Scientist: The target is ferredoxin from Bacillaceae, with this sequence: MGGQMAIGSSLLHTVQHCEATCEHMVTHLIGLPHDDRRDVQILLVRDCADMCTLMAKYLARDSFFSKALANSCAYVCEQCALECSKFPDQMSQNCAQVCQHCAQACRAFAA

The starting minibinder is: EEEEEEEEEEVDLESGYTKKERKELLKDIVNEDAAEILNLLDEKKSTYEKMIKLGISKKRAKQYQKRIDDIEAIKQRTLEKVEELNN

Colleague: The structures and changes in binding are all computed predictions, not measurements.

Scientist: The first round makes A34P in the binder's first helix. What happens?

Colleague: It is predicted to be harmful. A34 rests against target F65, whereas the proline variant has no reliable bound arrangement. Proline lacks the backbone hydrogen that helical hydrogen bonding needs, so it probably distorts this stretch. Alanine stays.

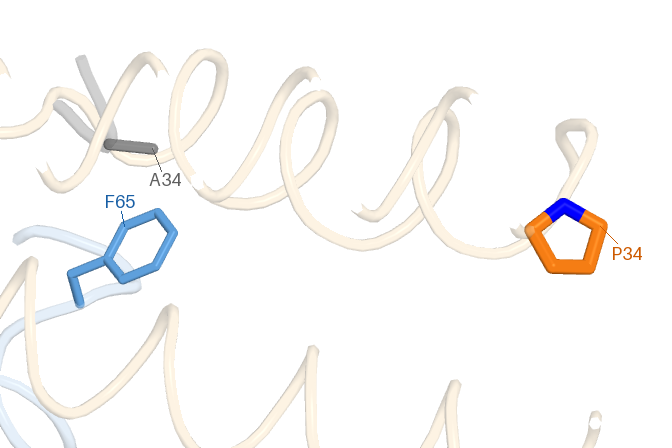
A34P laid onto the earlier pose beside target F65, with the old side chain gray, the new one orange and target residues blue. Here and below, any dashes link polar atoms that lie close in one sampled model; the description keeps to bonds found in a majority of the models.

Scientist: What about K44H together with V82K, one in each helix?

Colleague: Predicted binding is far stronger, making this the best design so far. K44 forms salt bridges with target D47 and D50 but sits near the like-charged R46. Histidine touches both aspartates and hydrogen bonds to D50 without that charge conflict. On the second helix, V82 leans on target F65, which lysine only grazes. Elsewhere, binder E36 gains a salt bridge to target R61, binder T47 gains a hydrogen bond to target R46, and binder I74 loses target Y75. This round cannot assign the gain to either substitution.

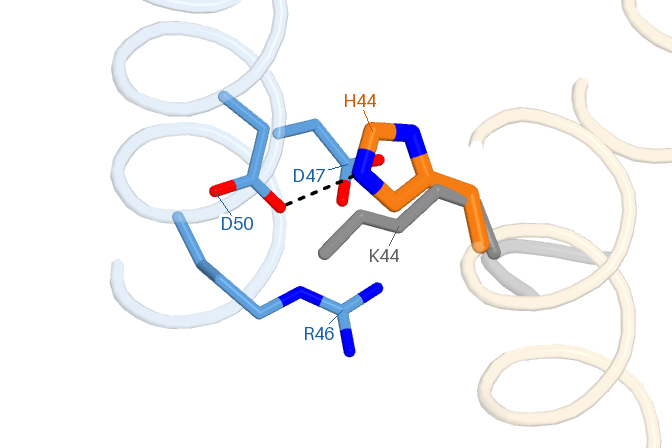
K44H with target R46, D47 and D50.

Scientist: With those two carried forward, how does I37A fare?

Colleague: The predicted effect is strongly negative. I37, on the first helix, fits against target Y58 and F65; with alanine, the binder cannot be placed confidently. A lone methyl group likely leaves a gap beside those rings, so isoleucine remains.

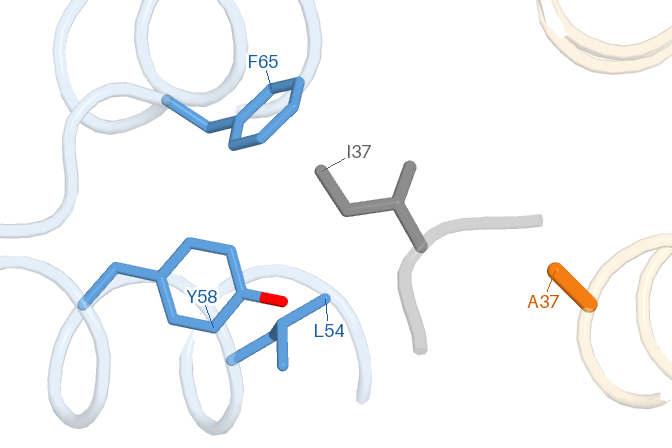
I37A laid onto the earlier pose, with target L54, Y58 and F65.

Scientist: And R67W, on the second helix?

Colleague: Predicted binding is weaker, and arginine stays. R67 touches target L44, while tryptophan also reaches V40, Y75 and Q79. Other contacts shift both ways: binder M51 gains target L43, for instance, but binder T47 loses target R46. The bulky ring may disturb the overall fit despite touching more of the target.

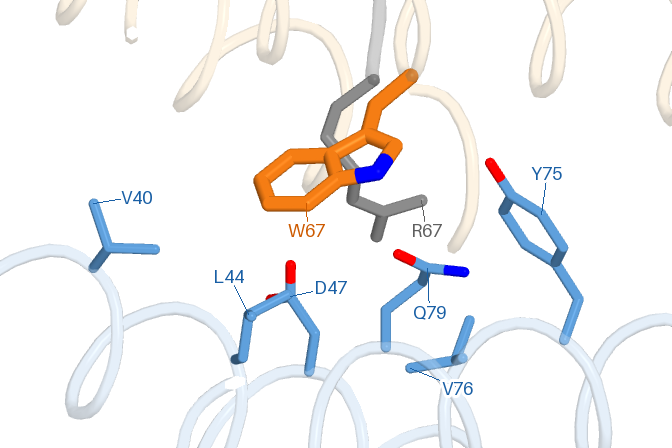
R67W with target V40, L44, D47, Y75, V76 and Q79.

Scientist: What does D70V do, a turn further along?

Colleague: It is predicted to be harmless, but brings no gain and is not kept. D70 lies against target Y75 and hydrogen bonds to it. Valine retains only the packing, suggesting that the bond is dispensable or that nonpolar contact compensates.

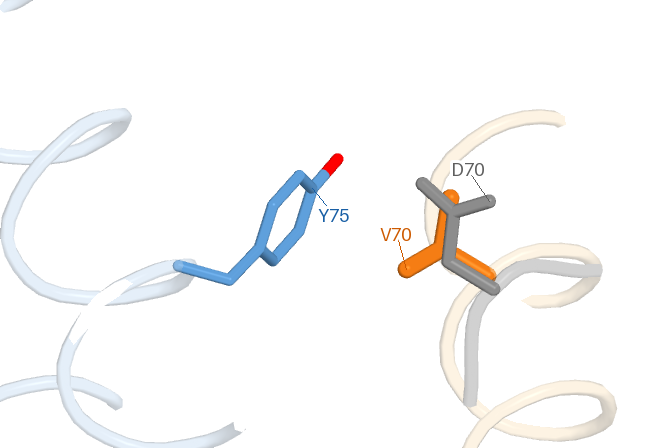
D70V beside target Y75.

Scientist: Back on the first helix, what comes of E36F?

Colleague: Predicted binding is far weaker. E36 forms salt bridges with target K57 and R61, hydrogen bonds to Y58 and touches L54. Phenylalanine gives no dependable model of the complex. This basic patch probably needs the charge pairing that an uncharged ring cannot supply, and glutamate is retained.

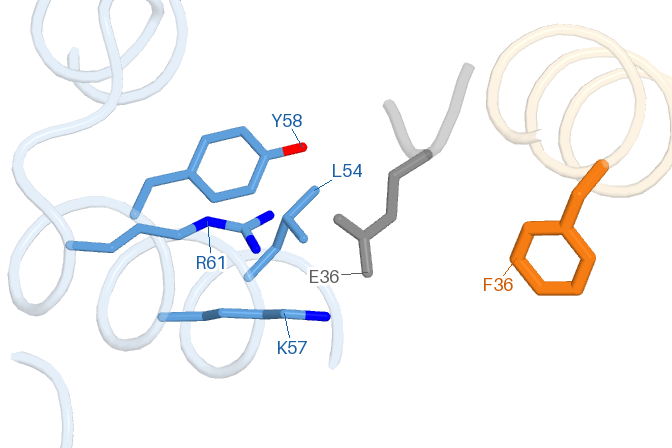
E36F laid onto the earlier pose, with target L54, K57, Y58 and R61.

Scientist: Suppose a round combines D33W and R60L?

Colleague: That pair is predicted to be very harmful and is dropped. D33, on the first helix, pairs with target R61, hydrogen bonds to S63 and nestles against Y58 and F65. R60, on the second, touches target V40 and hydrogen bonds to the backbone of target D36. The variant's placement is uncertain. Losing these polar links could explain the result, though neither substitution can be singled out.

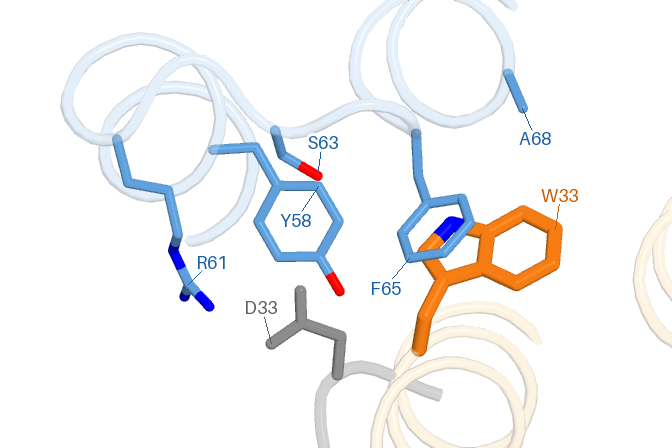
D33W with target Y58, R61, S63, F65 and A68.

Scientist: How about D33K with E36I?

Colleague: The predicted effect is large and negative, with no convincing bound structure. Both original acids pair with target R61, and E36 also with K57. Lysine reverses one charge and isoleucine removes the other, plausibly turning attraction into repulsion. Their separate shares are unknown, and both acids stay.

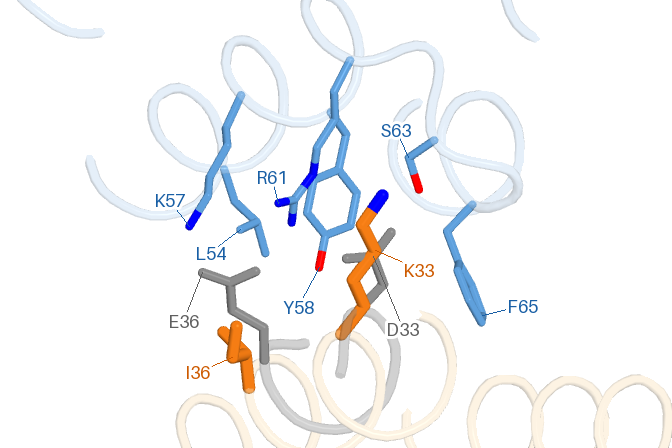
D33K and E36I laid onto the earlier pose, with target L54, K57, Y58, R61, S63 and F65.

Scientist: What follows from Y64I, on the second helix?

Colleague: It is predicted to be harmful. Y64 covers target V40 and L43, whereas isoleucine makes no lasting contact, and binder T47 also stops packing against target R46. The shorter side chain apparently lacks the reach for this hydrophobic patch. Tyrosine is kept.

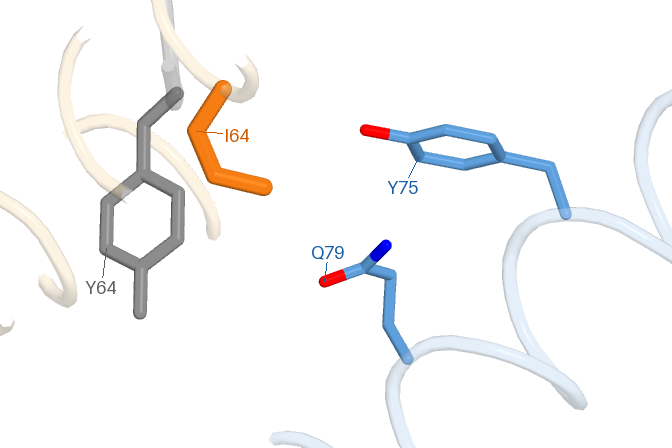
Y64I, with the old binder laid onto the new pose and target Y75 and Q79 drawn.

Scientist: And I74M, on the same helix?

Colleague: That substitution is predicted to be helpful and joins the best design so far. I74 only brushes target S72, while methionine settles against S72, Y75 and V76. Binder K82 also comes to rest on target F65. Methionine's longer, flexible chain seems to reach a surface that branched isoleucine fits poorly.

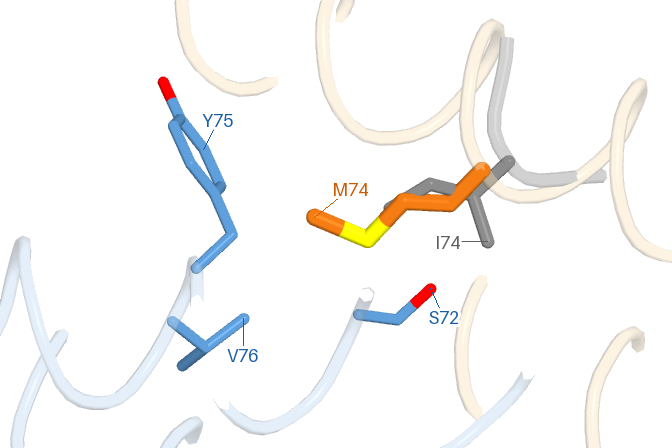
I74M with target S72, Y75 and V76.

Scientist: From that design, what does K20R do?

Colleague: Predicted binding is essentially unchanged, so lysine stays. Neither residue at this first-helix position engages the target consistently, and the charge is conserved.

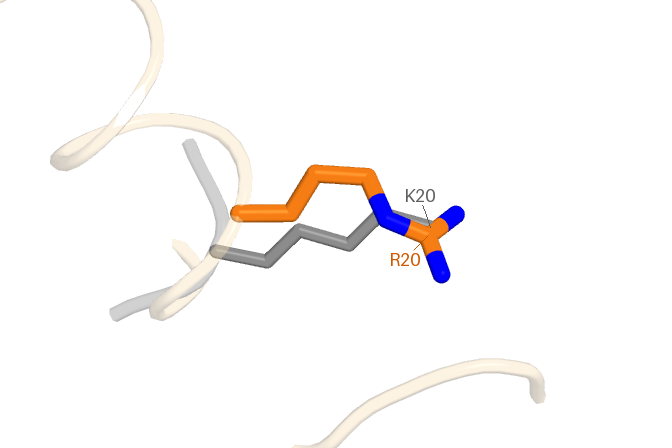
K20R, with the old binder laid onto the new pose and no target residue close enough to draw.

Scientist: What about H44K alongside R67Y?

Colleague: The predicted effect is neutral, and the pair is not adopted. Lysine trades histidine's hydrogen bond to target D50 and contact with target M51 for salt bridges to D47 and D50. Tyrosine keeps arginine's contact with target L44 and adds Q79, while binder M74 loses target V76. These changes may cancel, or each may matter little.

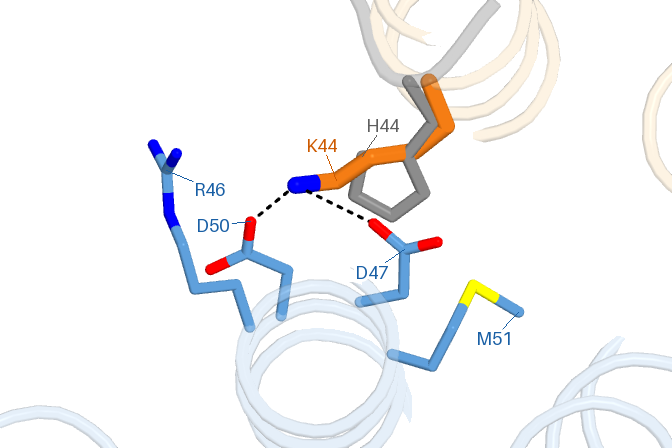
H44K with target R46, D47, D50 and M51.

Scientist: How does Y48I turn out, on the first helix?

Colleague: Binding is predicted to be weaker, so tyrosine remains. Y48 lies against target L43 and hydrogen bonds to D47; isoleucine holds no persistent contact. Binder Y64 also loses L43, and binder R60 loses its salt bridge to target D39 and approaches the like-charged K86. The tyrosine may help seat this whole end of the binder.

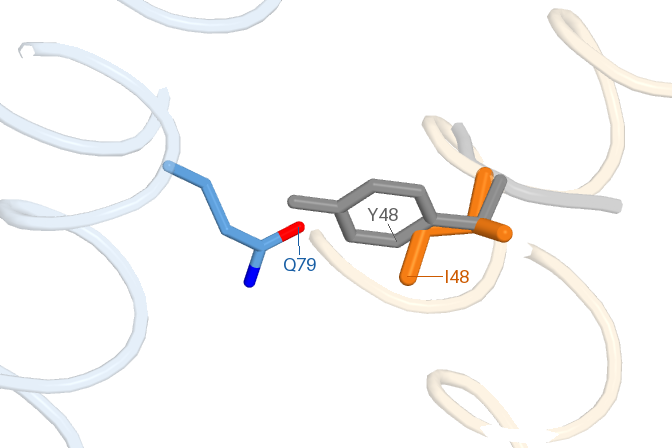
Y48I, with the old binder laid onto the new pose and target Q79 drawn.

Scientist: What happens with K53A and E80D, one in each helix?

Colleague: Together they are predicted to be harmless, though they are not carried forward. Neither position has a stable target contact before or after, which probably explains the lack of change.

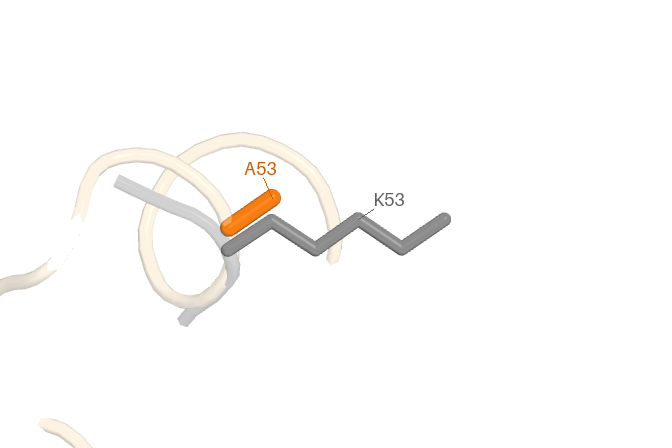
K53A, with no target residue near enough to show.

Scientist: And D42N with H44K, both on the first helix?

Colleague: Predicted binding stays about level, and neither is kept. Binder position 42 has no regular target partner either way. K44 replaces histidine's hydrogen bond with salt bridges to target D47 and D50, but again sits close to R46.

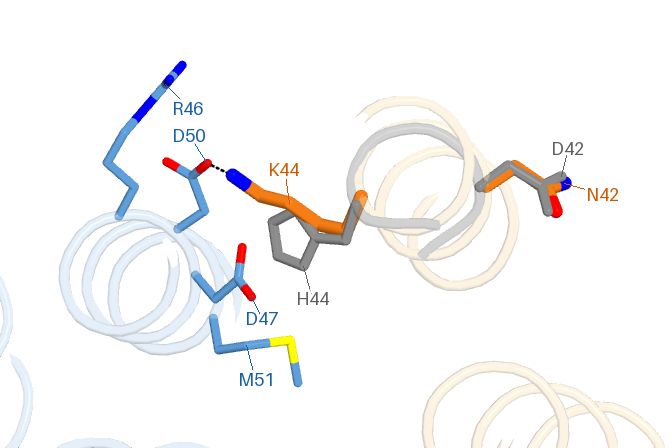
H44K and D42N with target R46, D47, D50 and M51.

Scientist: What does H44K do alone?

Colleague: It is predicted to be harmless, with no gain, so histidine stays. Lysine's salt bridges to target D47 and D50 may balance its closeness to R46 and the lost contact with target M51. This hints that V82K drove much of the earlier large improvement. However, V82K is never tried alone, the design now includes M74, and the contacts at position 82 do not explain such a gain.

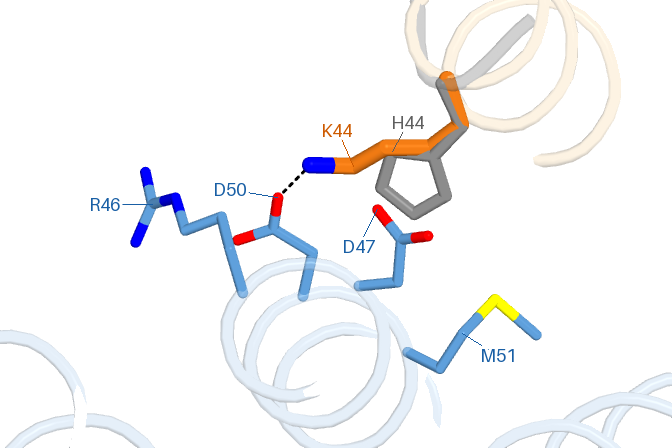
H44K alone, with target R46, D47, D50 and M51.

Scientist: Which design is best overall?

Colleague: The one carrying K44H, I74M and V82K. Its interface is confidently modelled, and its predicted binding is far stronger than the starting design's.

Its sequence is: EEEEEEEEEEVDLESGYTKKERKELLKDIVNEDAAEILNLLDEHKSTYEKMIKLGISKKRAKQYQKRIDDIEAMKQRTLEKKEELNN

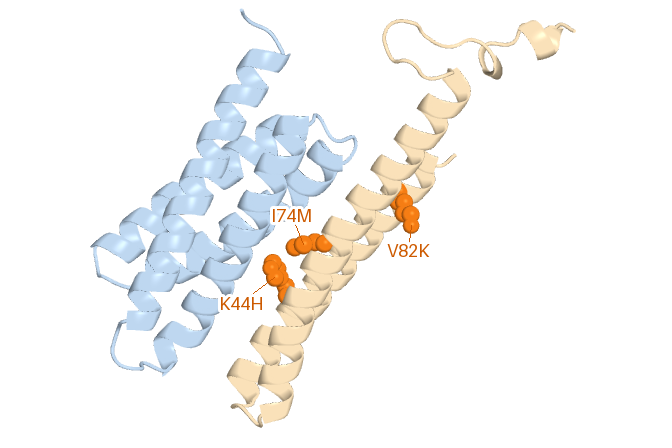
The whole final complex, with the target pale blue, the binder pale orange and the side chains changed by K44H, I74M and V82K as orange spheres.

Scientist: So what does this target want from a binder?

Colleague: On the binder's first helix, the predictions favor acids at 33 and 36, facing target K57 and R61, although D33 is only changed in pairs. They also favor helix-friendly alanine at 34, a substantial hydrophobic residue at 37 against target Y58 and F65, and tyrosine at 48 to reach target L43 and D47. Either histidine or lysine suits position 44, opposite the target's aspartates.

On the second helix, they favor tyrosine at 64 over target V40 and L43, and flexible methionine at 74 against target S72, Y75 and V76. Lysine at 82, beside target F65, has indirect support, while position 70 accepts aspartate or valine.

They argue against proline at 34, removing the acidic pair, shortening the side chains at 37, 48 or 64, and placing bulky tryptophan at 67.